Mutating a minibinder against a Streptomyces OsmC family protein

The starting design was a 94-residue minibinder modelled against an OsmC family protein from Streptomyces, possibly a single domain of it. Every structure and every effect on binding described here came from computation, not experiment.

Target sequence: MELFIASVASCTAHYAGRYLDRHGLSRDGLTVRADFRMADDRPARVASLSMTVHAPSLPAERLTALRAVVSHCTVSNTLADAPDMRVHVRREPDSAETPQAVEHGRVDAG

Starting design: NLSMSLEFELTLNGYTFFIDVTMIRVGNVKDYVLTVKVNGNTMQIKFRVEKNRIEVEVEEDEEDEDADDILDEFFPYLPIIFSRIELSFEAQLQ

The two are predicted to dock like this:
């Protein structure tokens, strides 16, 4: 769960950073902080997520524009208006259709 | 201290992304560095996890304007990519 929240904050940071770059502003001190709380009841889920964008290089007159840009984060928008989800359970494969992902991952400990 | 790392590649919309992840844990704090390389561009996502607080910085190569278009296709998949990383690191601890 923590890395899922990190992914949402990273998406927000990306859009904020891109805005700064496009306007010739420094990324120095740009951070996104996510504070989250798990639900007290079942099913286990994130009950709240608060994100704060710290942009020290941003002039005050650009606050509204930056707020608009970070609202274009697809991940945050998907959470705010959840997709229609369907789950199908099968014991046997359907007509063969090929997965496309290629992974060469190596996993080390220590 | 615990240190863990993972490398993999991913193909999205005809671009190949090379991803390197390191995690260092000291006490209750985990520091992650994710490095993404695609089409000659490099991006770093650094984040610190402490309990229910996560603090993130993103650095990108600002000299390549084509990188923005490529990275815009990457970031919507980030939740899936991070979930795979989490599962891989959990498997290392098993």

The binder's fifth strand ran alongside a target strand, with binder Asn52, Ile54 and Val56 forming backbone hydrogen bonds to target Phe36, Ala34 and Val32. The binder's helix lay against the target's first helix, where binder Phe75, Leu78, Pro79 and Phe82 covered a stretch of largely small or nonpolar residues from Leu3 to His14. At the edges, binder Lys30, Glu60 and Asp72 formed salt bridges with target Glu2, Arg27 and Arg18. Each candidate was made by mutating the current lead, initially this design, and was compared with it.

The first candidate combined Glu55→Asn and Val58→Tyr in the fifth strand. Glu55 had only grazed target residues 31 to 33, while Val58 rested on target Ala13 and hydrogen-bonded through its backbone to Arg27. The candidate ranked lower and was dropped. Asn55 lay against target Arg33. Tyr58 reached target Ala13, His14 and Arg27 and hydrogen-bonded to His14, while binder Glu60 lost its own bond to that histidine. The ring may have displaced a useful partner, though neither mutation was tested alone.

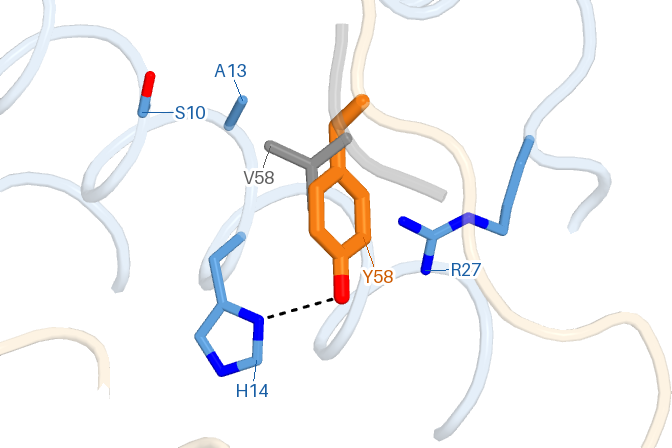
Val58→Tyr near target Ser10, Ala13, His14 and Arg27, with the old side chain gray, the new one orange and target residues blue. Throughout, dashed lines are the polar contacts of just the one model drawn; the text counts only contacts that most of the models share.

Next came Asn52→Lys, in the loop before that strand, and Tyr77→Asn, in the helix. Asn52 had leaned on target Phe36 and hydrogen-bonded to its backbone; Tyr77 had no steady contact. Computed binding went up, and this became the current lead. Lys52 kept the backbone pairing and packing with Phe36 but lost the asparagine's additional hydrogen bond, and Asn77 stayed clear of the target. Nearby, binder Arg53 settled against target Asp35. These contacts did not clearly explain the gain.

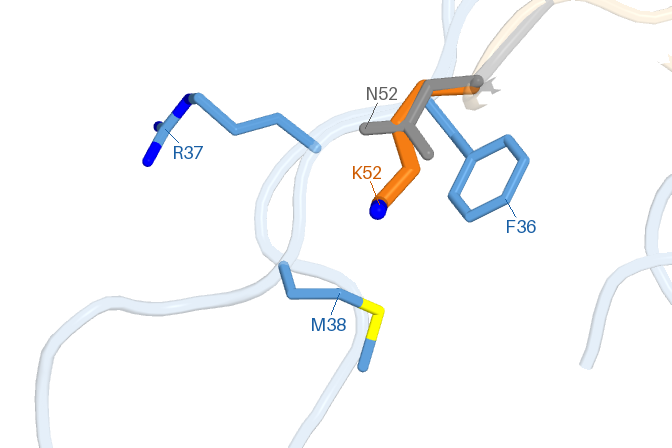
Asn52→Lys beside target Phe36, Arg37 and Met38.

Val49→Asn, in the fourth strand, was paired with the loop mutation Glu63→Tyr. Val49 had sat against target Glu2, and Glu63 had no lasting partner. The predicted effect was negative, so the lead stood. Asn49 added a hydrogen bond to Glu2, while Tyr63 found nothing to touch. Asparagine suits a strand less well than valine and is costlier to bury, which may have outweighed the new bond.

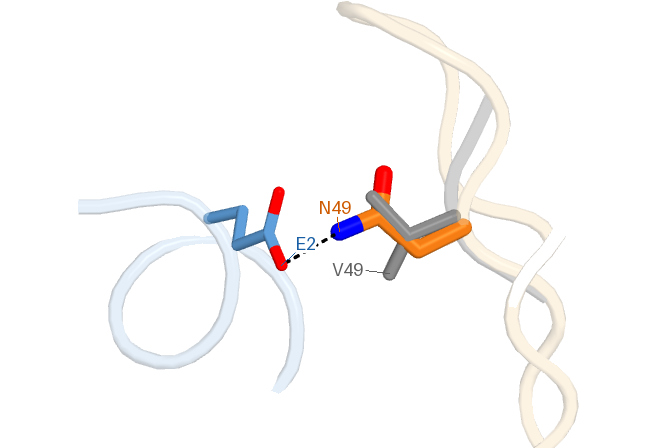
Val49→Asn next to target Glu2.

Ile54→Tyr and Glu55→Leu changed neighbours in the fifth strand. Ile54 had nestled against target Glu2, Ile5 and Ala6 while pairing with the backbone of Ala34; Glu55 touched target Arg33. The modelled interaction got much weaker, and both were discarded. Leu55 still met Arg33. Tyr54 added contacts with target Ala34 and Phe36 and a hydrogen bond to the Glu2 backbone, but binder Lys52 lost its backbone bond to Phe36. The larger ring probably pried the end of the strand away.

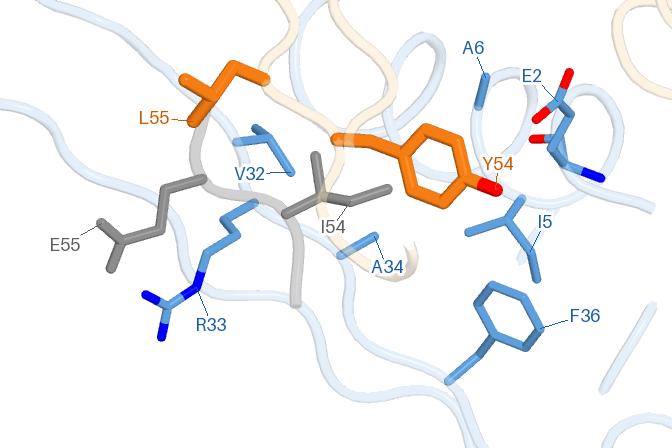
Ile54→Tyr and Glu55→Leu among target Glu2, Ile5, Ala6, Val32, Arg33, Ala34 and Phe36.

Another candidate carried Lys52→Ile and Glu55→Gly, replacing the residues that met target Phe36 and Arg33. The result was a large predicted loss, and the lead was kept. The binder could not be placed reliably, so no new contacts could be read. Glycine may have loosened the pairing strand, or branched isoleucine may have strained the loop before it.

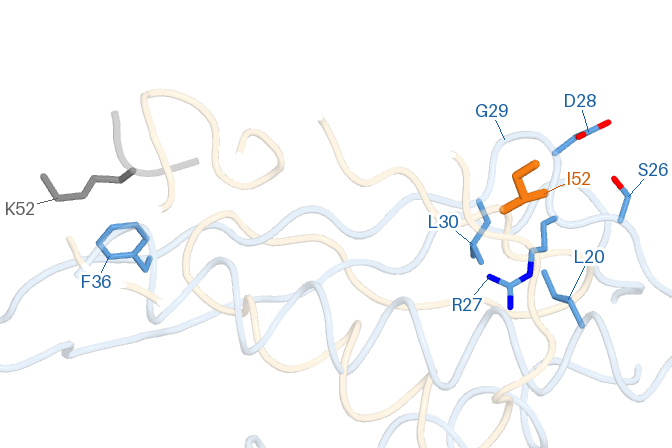
Lys52→Ile, with the variant laid onto the earlier design's pose, and target Leu20, Ser26 to Leu30 and Phe36 drawn.

Glu55→Leu returned, now with Phe82→Met in the helix. Glu55 had contacted target Arg33, and Phe82 covered target Leu3, Ala6 and Ser7. The candidate ranked about level and was not adopted. Leu55 kept the Arg33 contact, and Met82 retained Leu3 and Ser7 but not Ala6. A flexible nonpolar side chain apparently could stand in for the ring. That leucine was tolerated here also pointed to Tyr54 as the likelier cause of the earlier loss.

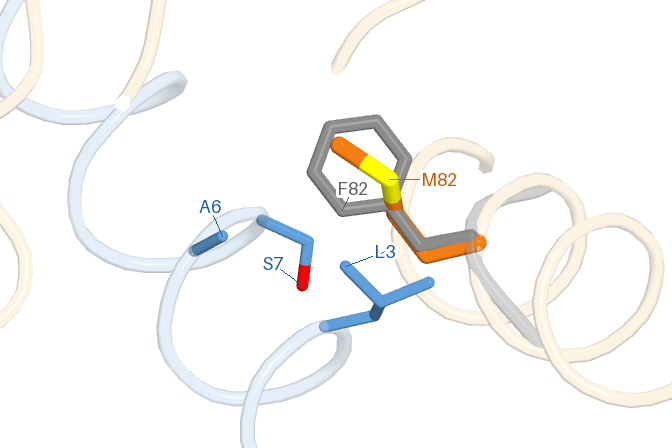
Phe82→Met by target Leu3, Ala6 and Ser7, with the old binder laid onto the new pose.

Glu55→Trp was tried with Leu71→Ala, altering the strand residue beside target Arg33 and a helix residue resting on target His14. Computed binding hardly moved, and the lead stayed. Trp55 lay along Arg33, whereas Ala71 only brushed target His14 and Arg18. Position 55 seemed to have room for bulk, and the leucine at 71 seemed dispensable.

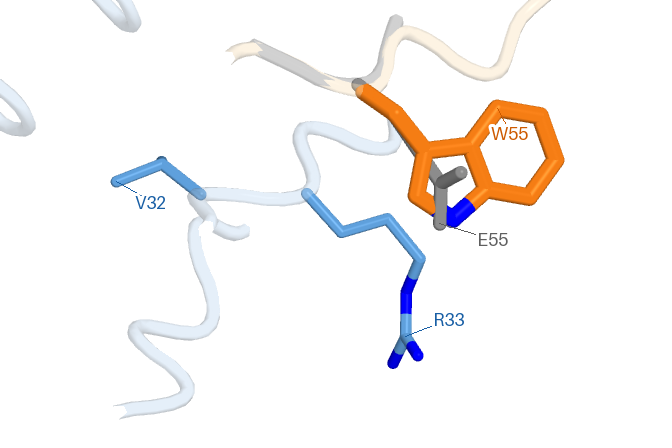
Glu55→Trp near target Val32 and Arg33.

Glu55→Tyr came with Glu63→Arg. The first glutamate had touched target Arg33, and the second had no steady contact. There was no clear predicted effect, so neither was kept. Tyr55 also lay against Arg33, and Arg63 came close to the like-charged target Arg18. Both sites were probably exposed enough for such changes to matter little.

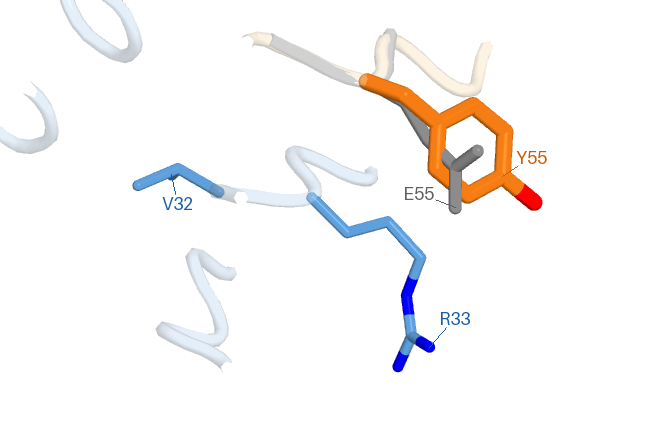
Glu55→Tyr alongside target Val32 and Arg33.

Met43→Phe, in the fourth strand, accompanied the reversion Lys52→Asn. Met43 had no stable contact, and Lys52 was paired with target Phe36. The modelled interaction was about as strong as before, leaving the lead in place. Phe43 stayed off the target, and Asn52 regained its additional hydrogen bond to the Phe36 backbone. This cast doubt on lysine as the source of the earlier gain, although Phe43 could have masked a difference.

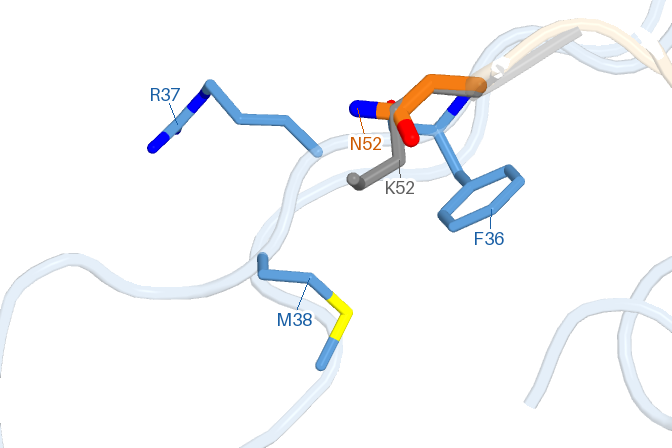
Lys52→Asn with target Phe36, Arg37 and Met38.

Lys30→Arg, in the third strand, was combined with Phe75→Thr in the helix. Lys30 had formed a salt bridge with target Glu2, and Phe75 lay over target Ser10 and His14. The ranking was essentially unchanged, and the candidate was set aside. Arg30 made only glancing contact with target Glu2 and Leu3, and Thr75 kept just His14. Binder Met43 and Leu78 picked up contacts with target His14 and Cys11, perhaps making up for the missing ring.

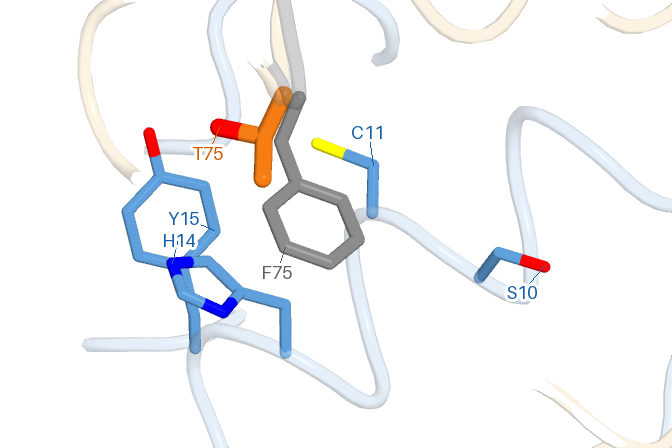
Phe75→Thr facing target Ser10, Cys11, His14 and Tyr15.

Ile45→Glu, in the fourth strand, and Pro76→Ser, in the helix, replaced residues that lightly touched target Ser10 and Val75, respectively. Computed binding went down, and the pair was rejected. Glu45 hydrogen-bonded to Ser10, while Ser76 had no steady partner. A single hydrogen bond may not have repaid the cost of placing a charge near the nonpolar centre of the interface, though the serine could have contributed.

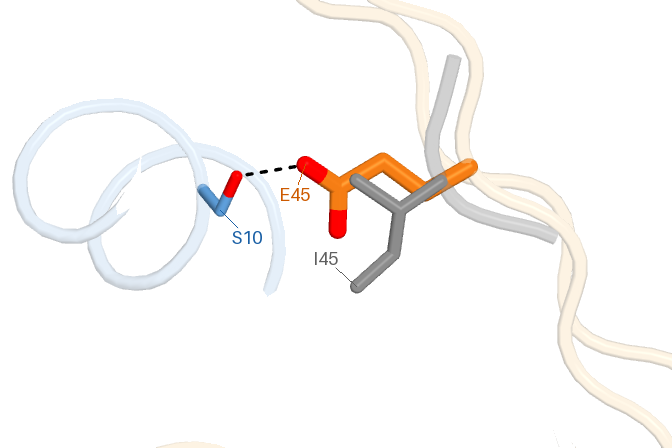
Ile45→Glu beside target Ser10.

Glu60→Lys and Leu71→Arg brought in positive charges. Glu60, on the fifth strand, had bonded to target His14 and Arg27 while sitting near the like-charged Asp21; Leu71 touched His14. The predicted effect was neutral, and the lead remained. Lys60 formed a salt bridge with Asp21 instead and still lay against Arg27, Arg71 kept the His14 contact, and binder Asp68 lost its bonds to target Arg18. With both charges on offer in this part of the target, gains and losses plausibly cancelled.

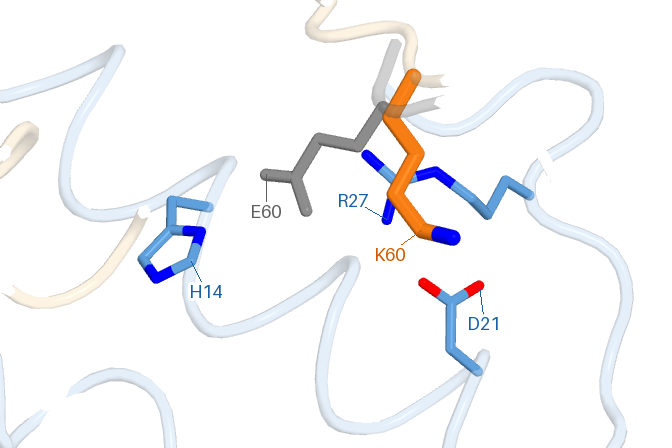
Glu60→Lys among target His14, Asp21 and Arg27.

Lys52→His and Pro76→Val followed, at the loop residue paired with target Phe36 and the helix residue skimming target Val75. Neither a gain nor a loss was predicted, and they were not carried forward. His52 preserved the backbone bond and packing, and Val76 made only faint contact with target Thr74 and Val75. Simply removing the proline did not appear to help.

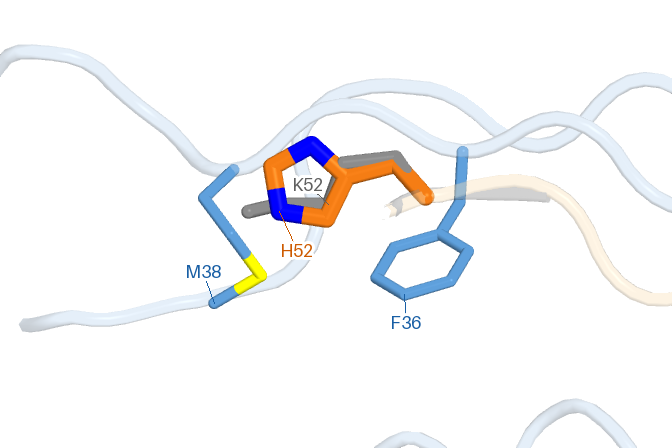
Lys52→His near target Phe36 and Met38.

Lys30→Arg was then paired with Pro76→Glu. Lys30 had its salt bridge to target Glu2, and Pro76 its slight contact with target Val75. The modelled interaction got stronger, making this the current lead. Arg30 held the salt bridge. Glu76 hydrogen-bonded to target Tyr15 and Thr74, including the Thr74 backbone, and lay against Cys73, while binder Asp72 gained contacts with target His14 and Tyr15. Glutamate seemed to reach polar groups that serine and valine had not bonded to. It was the likelier contributor, but was never tested without Arg30.

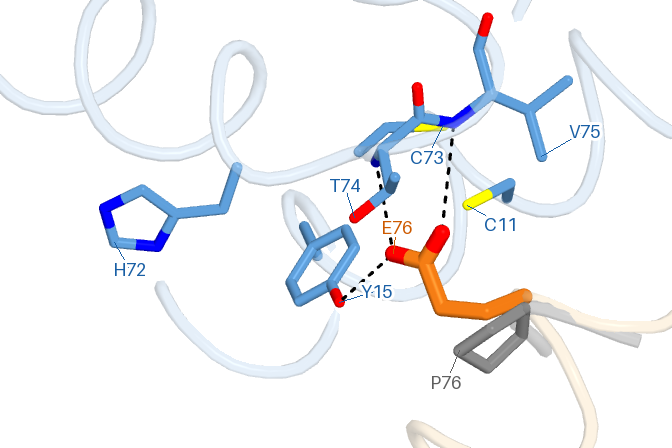
Pro76→Glu with target Cys11, Tyr15, His72, Cys73, Thr74 and Val75.

On this background, Phe8→Met in the first strand joined Glu55→Asp. Phe8 had no regular contact, and Glu55 now only skimmed target Val32 and Arg33. Computed binding held steady, and the lead was retained. Met8 remained away from the target, while Asp55 formed a salt bridge with Arg33. An exposed ion pair competes with water, which may explain the lack of benefit.

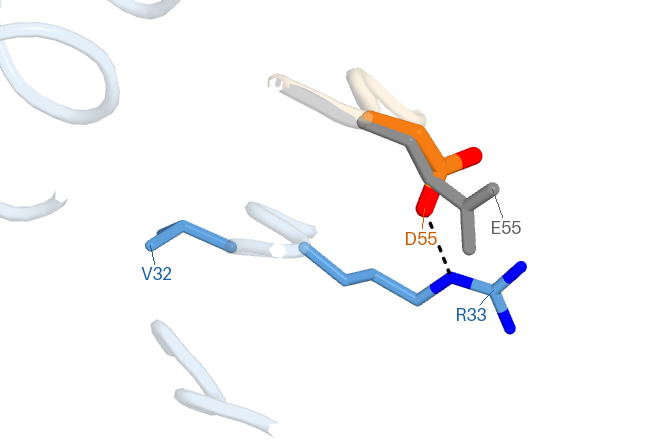
Glu55→Asp next to target Val32 and Arg33.

Glu9→Ser and Glu57→Val removed acidic side chains from the first and fifth strands. Glu9 had no steady partner in the lead, and Glu57 leaned on target Thr31. The candidate ranked alongside the lead without replacing it. Ser9 made no lasting contact and Val57 still met Thr31, suggesting that neither charge was important.

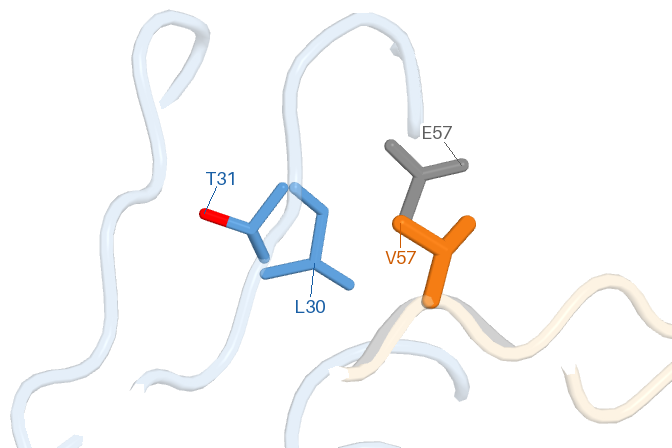
Glu57→Val by target Leu30 and Thr31.

Lys52→Glu was combined with Glu55→Asp. Lys52 had paired with target Phe36, and Glu55 lay at the fringe of target Val32 and Arg33. Predicted binding stayed much the same, so the lead was unchanged. Glu52 kept the backbone bond and packing despite the reversed charge, and Asp55 again bridged to Arg33. Position 52 appeared to work mainly through its backbone.

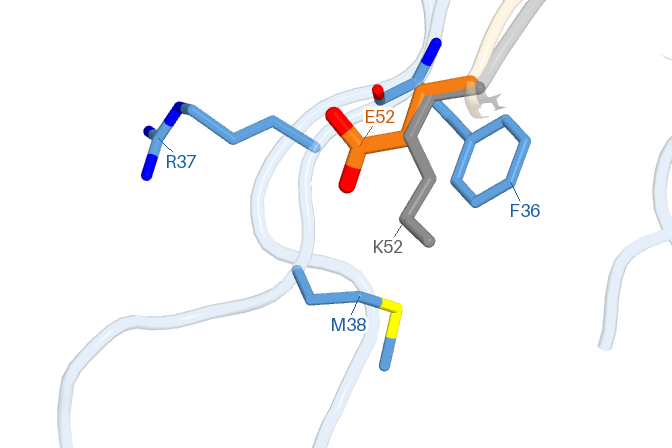
Lys52→Glu beside target Phe36, Arg37 and Met38.

The best design overall carried Lys30→Arg, Asn52→Lys, Pro76→Glu and Tyr77→Asn. It ranked higher than the start, and its interface was predicted with confidence.

Final design: NLSMSLEFELTLNGYTFFIDVTMIRVGNVRDYVLTVKVNGNTMQIKFRVEKKRIEVEVEEDEEDEDADDILDEFFENLPIIFSRIELSFEAQLQ

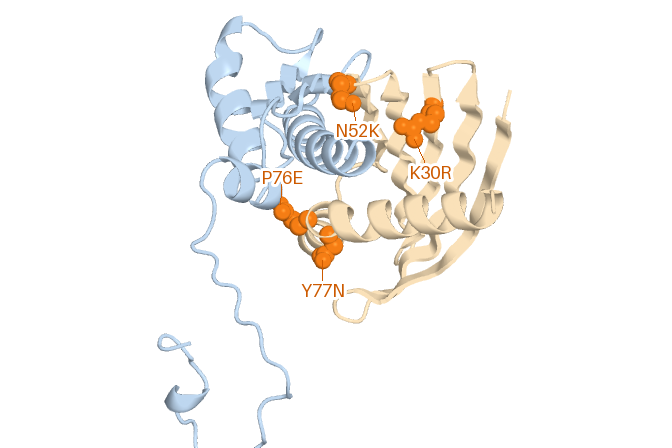
The whole final complex, with the target pale blue, the binder pale orange and the side chains that differ from the start as orange spheres.

For this target, the predictions favor a binder strand whose positions 52, 54 and 56 pair with the backbone of target Phe36, Ala34 and Val32. They favor compact nonpolar side chains facing the target helix, as with binder Ile54, Val56 and Val58, supported by Phe47, Pro79 and phenylalanine or methionine at 82 over target Leu3 to Ser7. At the rim, the best model had glutamate at 76 reaching target Tyr15 and Thr74, a basic residue at 30 for target Glu2, and aspartates at 68 and 72 for target Arg18.

Position 52 accepted lysine, asparagine, histidine or glutamate, and positions 55, 57, 60, 71 and 75 also tolerated substitution. The predictions argue against tyrosine at 54 or 58, polar replacements for Ile45 or Val49, and isoleucine at 52 together with glycine at 55, though each was seen only in a double mutant. New hydrogen bonds tended not to pay off in the models when they came with crowding the paired strand or replacing a nonpolar contact.